A nanobody against a ubiquitin-like domain: residue replacements at a protein interface

The target was a ubiquitin-like domain-containing protein from core chlorophytes; the sequence shown may be one domain of it.

Target sequence: MYIRCKRKKVTVFLQVEPTDTVLEVKAKLQGLLNQDPSALQLQKDGVVLEDARKLADLKVENDDVVAMCYKQEDGGFEPVEIAEFAEAGGGAAADQAPEPMQR

Starting binder, a nanobody (VHH) of 114 residues, numbered sequentially along the chain: QVQLVESGGGLVQAGGSLRLSCAASGSIANARYVGWYRQAPGKQRELVAAILRDGQTFYADSVKGRFTLSRDNAKNTVYLQMNSLKPEDTAVYYCNVPDDNDYWGQGTQVTVSS

The predicted pose of the binder on its target:
């Protein structure tokens, strides 16, 4: 299955398994975003996804949006911020050729 | 179920070294990962280092080049070798192994004096 990992104007389509832990998902994202798992927090529906939990146990499903929050210099994580694309409502273009999803 | 016991903490001068152990009561050979976390006074628990089942390792930027993970499957133990310790490394250190119950150890105190 895949999830849509979103931060600001960035969307990463990530292949995952329901049995993957959140830490393993962060490890996959590190290869794409060059962010250590220690500097990344994932949330769904305002709930922080804890490293040891499996996606299936968190009821993360195919095509779900998962927010990405980066660690700030004060040691905390930034709040969830996902940009809405009015021009992504031409939406097919964003889904077909988004530069961030390639990397 | 698997139980985890952290040990090897103590008081050390800055620039010193400690080796932490995370001993498991069951097999850790097929654990998805083993993670080391720390919590300093007044701060949230943070990921310090992790070793995945395939041997891939991750380190927080603050510890890269100073801390090293290793695993001894025969002893069901993961070690965190901590070198060039700094006062900001002072914290309670916890290990974590994912399972159905999300088990955490009791922690071991590390205090680095200046």
């Amino acid at each position: 299955m895949y999830i849509r990992c979103k931060r600001k104007k960035v969307t990463v389509f990530l292949q995952v398994e329901p049995t993957d832990t959140v830490l393993e998902v962060k490890a996959k994202l590190q290869g794409l975003l060059n962010q250590d798992p220690s500097a990344l927090q994932l949330q769904k529906d305002g709930v922080v996804l804890e490293d040891a939990r499996k996606l299936a146990d968190l009821k993360v499903e195919n095509d779900d949006v998962v927010a990405m929050c980066y660690k700030q210099e004060d040691g905390g994580f930034e709040p969830v911020e996902i940009a809405e694309f009015a021009e992504a409502g031409g939406g097919a273009a964003a889904d077909q050729a988004p530069e961030p999803m390639q990397r | 179920q698997v139980q985890l016991v952290e040990s090897g903490g103590g008081l050390v001068q800055a620039g010193g070294s400690l080796r932490l152990s995370c001993a498991a009561s069951g097999s850790i050979a097929n654990a998805r990962y083993v993670g080391w976390y720390r919590q300093a006074p007044g701060k949230q628990r943070e990921l310090v280092a992790a070793i995945l089942r395939d041997g891939q390792t991750f380190y927080a930027d603050s510890v890269k080049g100073r801390f090293t993970l290793s695993r001894d499957n025969a002893k069901n133990t993961v070690y965190l070798q901590m070198n060039s310790l700094k006062p900001e490394d002072t914290a309670v250190y916890y290990c974590n192994v994912p399972d159905d119950n999300d088990y955490w150890g009791q922690g071991t105190q590390v205090t680095v004096s200046s």

Every structure and every effect on binding described here was computed, not measured, and any of them may be mistaken.

1. The first candidate carried R32H, Y33F and Q56R, made on the starting design, which served as the first running best. In CDR1, R32 hydrogen-bonded to the backbone of the target's T19, formed salt bridges with its D20 and E24, and packed against T21 and E24. Its neighbor Y33 packed on T21 and L23 and hydrogen-bonded to the backbone of D51 and A52. Q56, in CDR2, only grazed A27. The binder was likely far looser than the running best, which stayed unchanged. The model settled on no dependable arrangement, so no new contacts can be described. One plausible cause is the loss of positive charge opposite D20 and E24, since histidine is mostly neutral at ordinary pH.

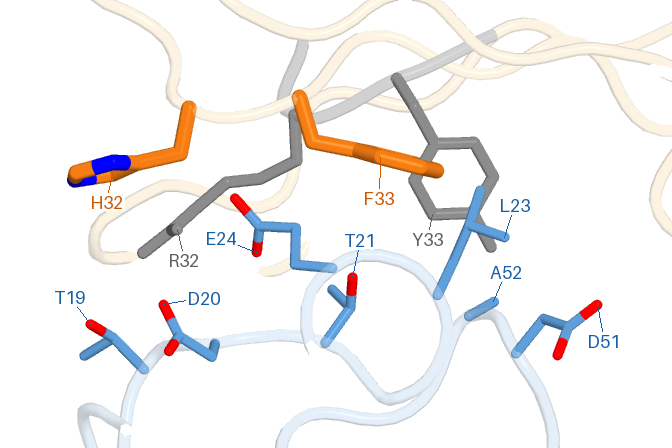
Close-up of R32H and Y33F, old side chains gray and new ones orange, with the target's T19, D20, T21, L23, E24, D51 and A52 in blue. Dashes in these pictures mark polar contacts in a single prediction; the description keeps to bonds found in a majority of the models.

2. The next candidate combined Y33W in CDR1, F58D in CDR2 and P98L in CDR3. Y33 had the contacts just described; F58 packed on the target's A27, Q30 and P37, and P98 on T21 and A52. With these replacements the complex was expected to form much less readily, and the starting design was kept. The predicted pose was too uncertain to read. F58D may have contributed, because it put a charged side chain where a greasy ring had met the nonpolar A27 and P37, but the three replacements were not separated.

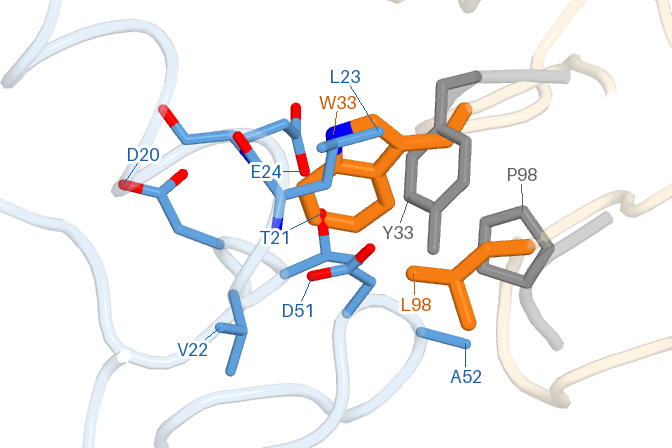
Close-up of Y33W and P98L, laid onto the earlier design's pose, with the target's D20, T21, V22, L23, E24, D51 and A52.

3. R32Y and P98Y came next, changing CDR1 and CDR3 together. R32 still supplied the salt bridges to the target's D20 and E24, while P98 packed on T21 and A52. The predicted call was a large reduction in binding, and the running best stood. Again the binder had no reliably modelled position. Tyrosine can pack and hydrogen-bond, but it cannot replace arginine's positive charge beside two acids, which probably counted against R32Y; the share owed to P98Y is unknown.

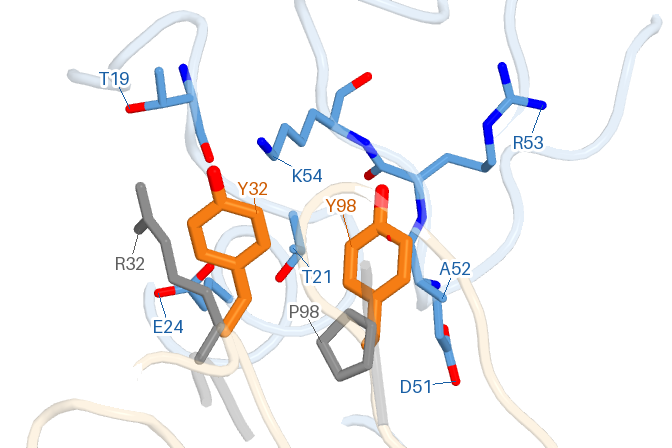
Close-up of R32Y and P98Y, laid onto the earlier design's pose, with the target's T19, T21, E24, D51, A52, R53 and K54.

4. This candidate paired R32S with Y33W, both in CDR1. The old arginine held D20 and E24 of the target by charge; the old tyrosine lay on T21 and L23 and hydrogen-bonded to the backbone of D51 and A52. The binder was likely far looser than the running best, so the starting design was retained. No trustworthy set of contacts emerged. Serine is short and uncharged, and so could not have kept the salt bridges, though the bulkier tryptophan beside it may also have mattered.

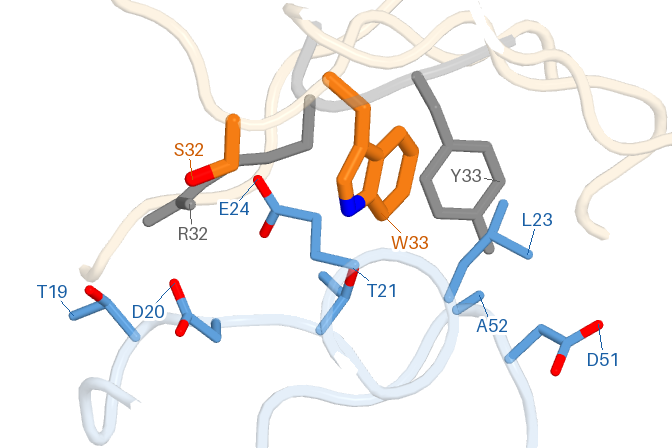
Close-up of R32S and Y33W, with the target's T19, D20, T21, L23, E24, D51 and A52.

5. Attention moved to CDR2, with F58V and Y59S. F58 packed on the target's A27, Q30 and P37, whereas Y59 made only marginal contact with D36 and S38. With these replacements the complex was expected to form more readily, and the candidate became the running best. V58 kept its packing on P37 alone, and S59 stayed at the margin near D36 and S38. The listed contacts do not explain the gain, since the smaller side chains touched no more of the target than the old ones did.

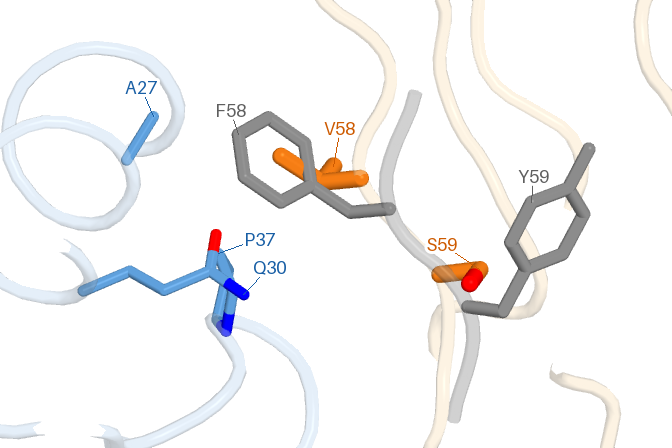
Close-up of F58V and Y59S, with the target's A27, Q30 and P37.

6. On that new background, Y33R was combined with S59D. Y33 now packed on the target's T21, L23, D51 and A52 and hydrogen-bonded to the backbone of the last two; S59 sat loosely by D36 and S38. The predicted call was a large reduction in binding, and the design with V58 and S59 was kept. The model could not place the complex with assurance. Arginine is a poor stand-in for an aromatic ring against L23 and A52, which may be part of the reason, although S59D was changed at the same time.

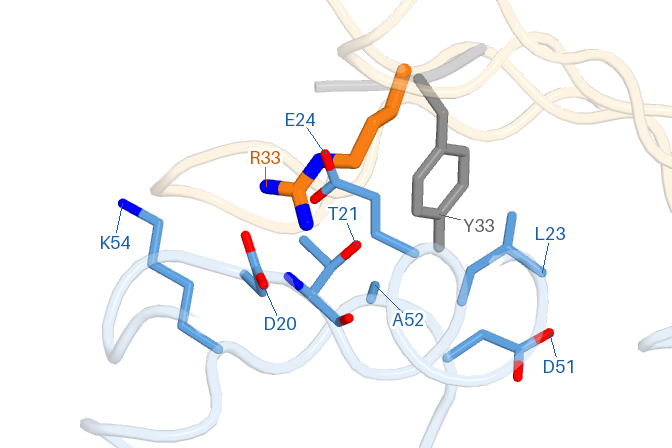
Close-up of Y33R, laid onto the earlier design's pose, with the target's D20, T21, L23, E24, D51, A52 and K54.

7. R32K and Y33R were then tried together. In the running best, R32 formed salt bridges with the target's D20 and E24 and packed on T21 and E24, next to Y33 and its contacts with T21, L23, D51 and A52. The binder was likely far looser than the running best, which did not change. Its pose was unresolved. Lysine preserves the positive charge at 32, so the loss of the ring at 33 is the likelier fault, but R32K was never tested alone.

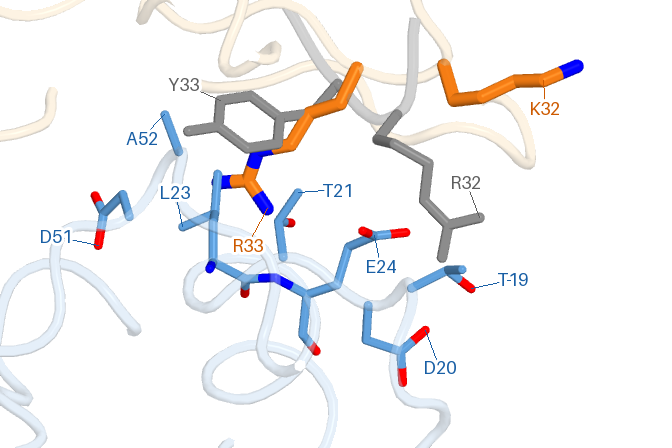
Close-up of R32K and Y33R, laid onto the earlier design's pose, with the target's T19, D20, T21, L23, E24, D51 and A52.

8. Three replacements followed: R32T and Y33M in CDR1, and Q56L in CDR2. The first two removed the side chains that met D20 and E24, and T21, L23, D51 and A52, respectively; Q56 merely brushed the target's A27. With these replacements the complex was expected to form much less readily, and the running best was kept. No firm contacts could be assigned. Threonine carries no charge to answer the two acids, a likely but unisolated weakness.

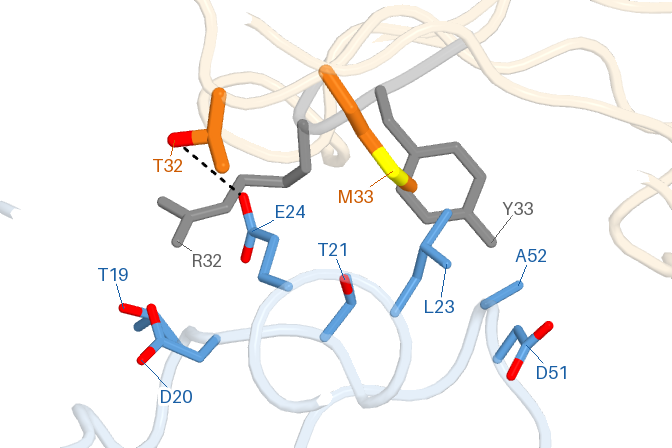
Close-up of R32T and Y33M, with the target's T19, D20, T21, L23, E24, D51 and A52.

9. Y33L was joined by N96D in CDR3. Y33 had packed on the target's T21, L23, D51 and A52 and hydrogen-bonded to the backbone of D51 and A52, while N96 was only marginally in touch with A52. The predicted call was a large reduction in binding, and the running best remained in place. The modelled interface was again indistinct. Leucine is greasy but has neither the flat ring nor the hydroxyl of tyrosine, which may explain part of the loss; N96D cannot be excluded.

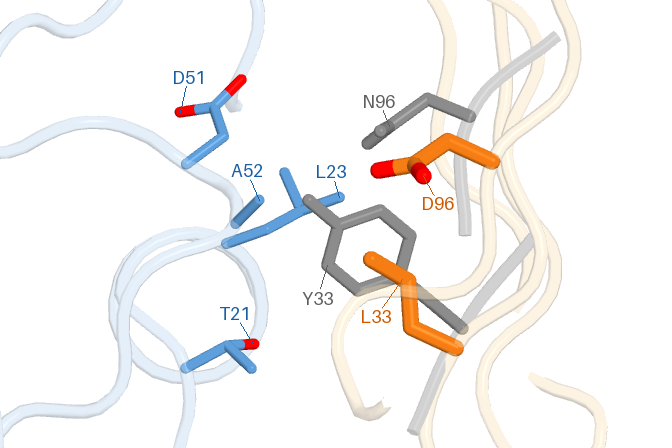
Close-up of Y33L and N96D, with the target's T21, L23, D51 and A52.

10. Y33F was paired with D99L in CDR3. Y33 had the same contacts as before, and D99 had no lasting contact with the target. The binder was likely tighter than the running best, and replaced it. F33 still packed on the target's T21, L23, D51 and A52 without the tyrosine's hydrogen bonds, and L99 remained out of steady contact. Nearby, R32 gave up its salt bridges with D20 and E24 and packed on K54, a like charge, while L52 of the binder gained packing on L23. The ring at 33 probably matters more than its hydroxyl, though D99L may share the credit.

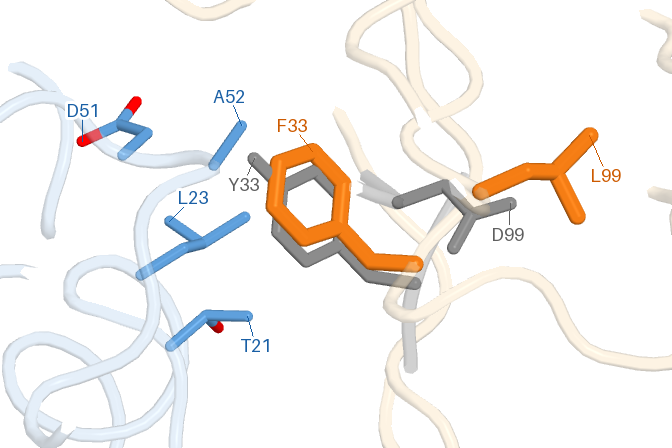
Close-up of Y33F and D99L, with the target's T21, L23, D51 and A52.

11. R32H and Q56R were made on this improved design. R32 now packed on the target's T21 and K54 and hydrogen-bonded to the backbone of A52; Q56 just reached A27. With these replacements the complex was expected to form much less readily, and the running best was unchanged. This time the pose was readable. H32 kept the packing on T21 and K54 but not the hydrogen bond to A52, and R56 touched A27 no better than glutamine had. The binder's K64 gained a salt bridge with D36, yet F33 lost its packing on T21, and R53 lost its hydrogen bond to the backbone of T19 and its salt bridge with D20. These lost polar contacts plausibly outweighed the one gained.

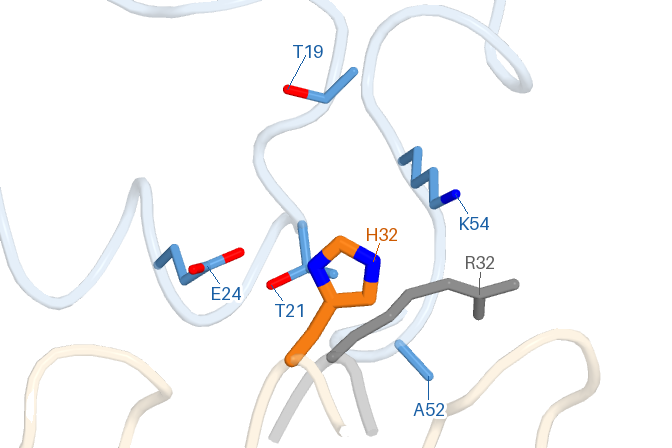
Close-up of R32H, with the target's T19, T21, E24, A52 and K54.

12. R32H returned with V58L in CDR2. R32 had the contacts with T21, K54 and A52 noted above, and V58 packed on the target's P37. The predicted call was a large reduction in binding, and the running best was kept. No clear pose was obtained. Losing arginine's hydrogen bond to the A52 backbone may have hurt, but with V58L present the cause stays open.

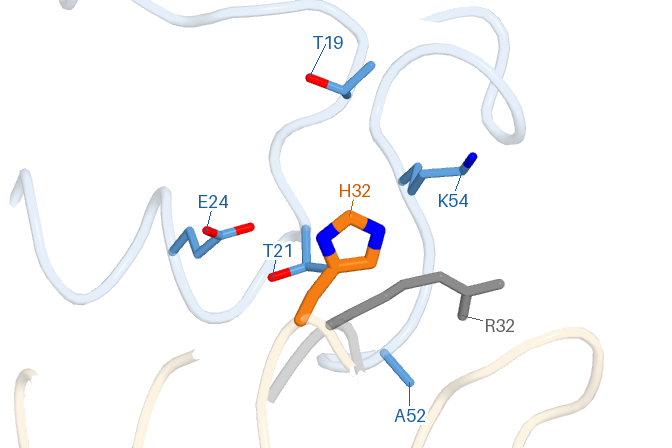
Close-up of R32H, laid onto the earlier design's pose, with the target's T19, T21, E24, A52 and K54.

13. The same pair, R32H and V58L, was tried with D102E added in CDR3, where D102 had only skimmed the target's A52. The binder was likely looser than the running best, by a plain rather than a large margin, and was not carried forward. The pose was defined: H32 packed on T21, E24 and K54 and hydrogen-bonded to E24, L58 packed on L23, A27 and P37, and E102 packed on A52. R53, however, lost its hydrogen bond to the backbone of T19. That loss may be part of the cost, but the contacts, more numerous at all three replaced positions, do not fully explain the result.

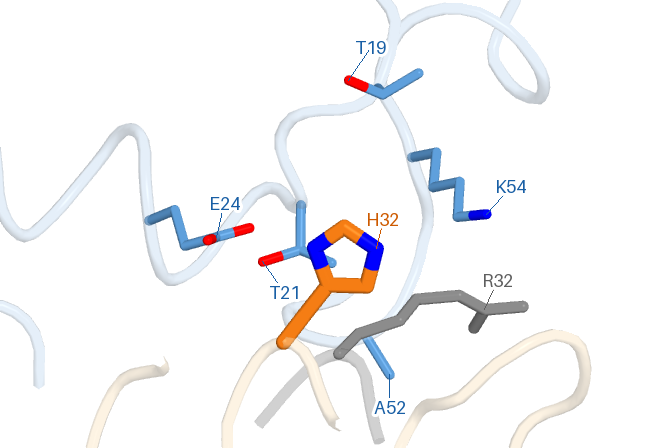
Close-up of R32H, with the target's T19, T21, E24, A52 and K54.

14. F33I and L52S altered two neighboring nonpolar contacts. F33 packed on the target's T21, L23, D51 and A52, and L52, in CDR2, on L23 and E24. With these replacements the complex was expected to form much less readily, and the running best stood. The model gave no settled arrangement. Both changes probably weakened the packing around L23, as isoleucine lacks a ring and serine is small and polar.

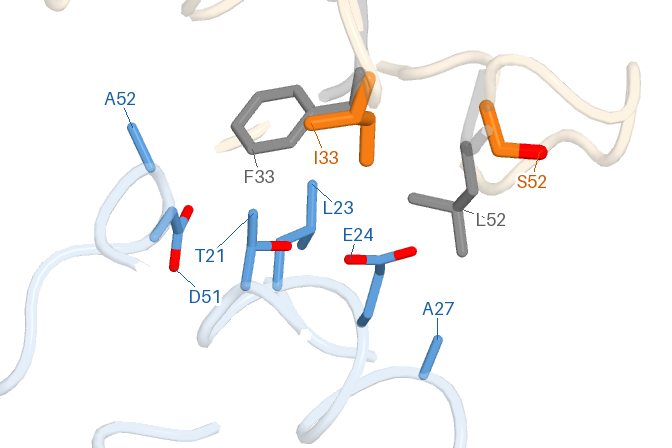
Close-up of F33I and L52S, laid onto the earlier design's pose, with the target's T21, L23, E24, A27, D51 and A52.

15. R32H, Q56R and V58L were brought together. The side chains they replaced had met T21, K54 and the A52 backbone; A27, faintly; and P37 of the target. The predicted call was a large reduction in binding, and the running best was retained. Its contacts could not be read with confidence. R32H was again present, and the loss of arginine's reach and charge is a reasonable suspicion, not a demonstrated cause.

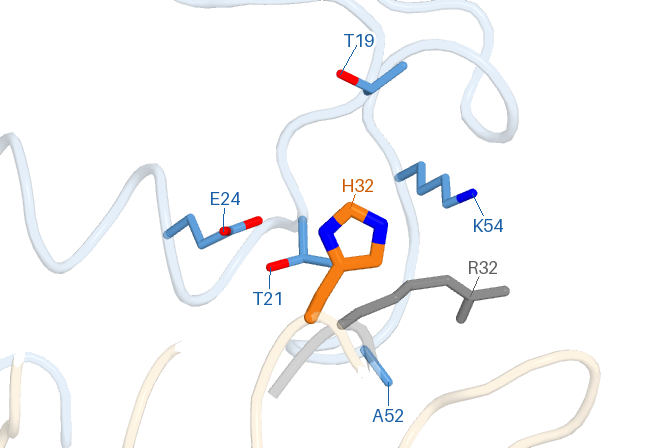
Close-up of R32H, with the target's T19, T21, E24, A52 and K54.

16. R32D and R53L removed two arginines at once. R32 packed on T21 and K54 and hydrogen-bonded to the A52 backbone; R53, in CDR2, hydrogen-bonded to the backbone of T19 and formed salt bridges with the target's D20 and E24. The binder was likely far looser than the running best, which was kept. No dependable pose resulted. Leucine cannot form R53's salt bridges, and an added aspartate near the same acids would tend to repel them.

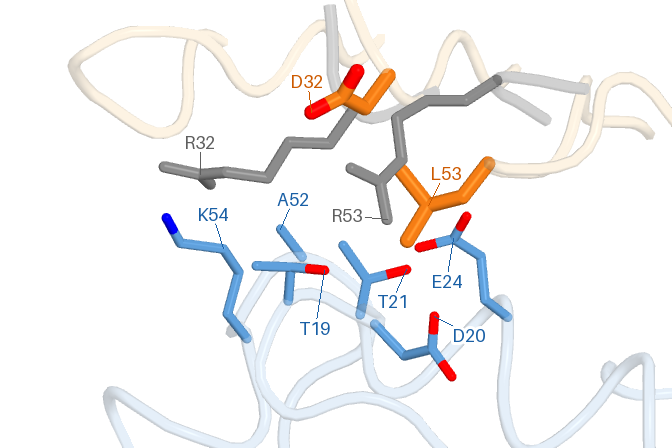
Close-up of R32D and R53L, laid onto the earlier design's pose, with the target's T19, D20, T21, E24, A52 and K54.

17. Three CDR2 replacements were combined: D54N, Q56R and T57I. Q56 barely met the target's A27, and neither D54 nor T57 had a steady contact. With these replacements the complex was expected to form more readily, and the candidate became the running best. R56 packed on A27, hydrogen-bonded to its backbone and also hydrogen-bonded to Q30, while N54 and I57 stayed out of steady contact. Arginine's longer, polar side chain probably helped, but the other two changes were not tested apart from it.

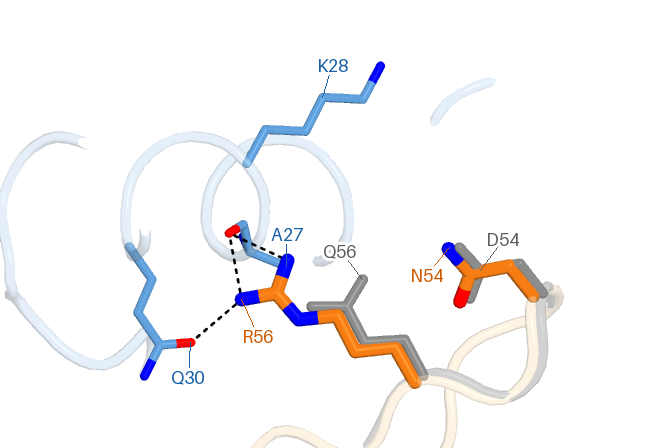
Close-up of D54N and Q56R, with the target's A27, K28 and Q30.

The last candidate was the best overall, with predicted binding far better than the starting design's. It carried Y33F, D54N, Q56R, T57I, F58V, Y59S and D99L.

Final binder sequence: QVQLVESGGGLVQAGGSLRLSCAASGSIANARFVGWYRQAPGKQRELVAAILRNGRIVSADSVKGRFTLSRDNAKNTVYLQMNSLKPEDTAVYYCNVPLDNDYWGQGTQVTVSS

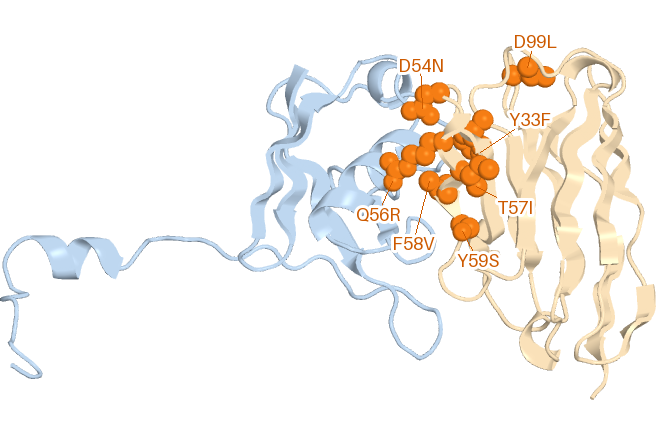
The whole final complex, target pale blue and binder pale orange, with the side chains that differ from the starting design as orange spheres.

What the predictions favor for this target is an aromatic ring at binder position 33, set against T21, L23, D51 and A52. Phenylalanine served in the improved designs; tryptophan, arginine, methionine, leucine and isoleucine appeared only in losing candidates, always with other changes. Position 32 is best left as arginine: histidine, tyrosine, serine, threonine, lysine and aspartate all came with losses, though none was tried alone. R53 appears to answer the acids D20 and E24, and L52 packs beside L23; each was replaced only once, in a losing pair.

At 56, arginine can reach A27 and Q30, but it accompanied a gain only when R32 was intact. At 58, a compact nonpolar valine against P37 is favored; aspartate and leucine came only with losses, again in combination. P98 packs on A52, and its two replacements, leucine and tyrosine, also fell in losing groups. Y37, E46 and L47 were never varied, but their modelled contacts with D51, K71 and S38 argue for leaving them alone. The things to avoid, then, are giving up positive charge near D20 and E24, losing the ring at 33, and placing acids or small polar groups where the binder packs on nonpolar surface.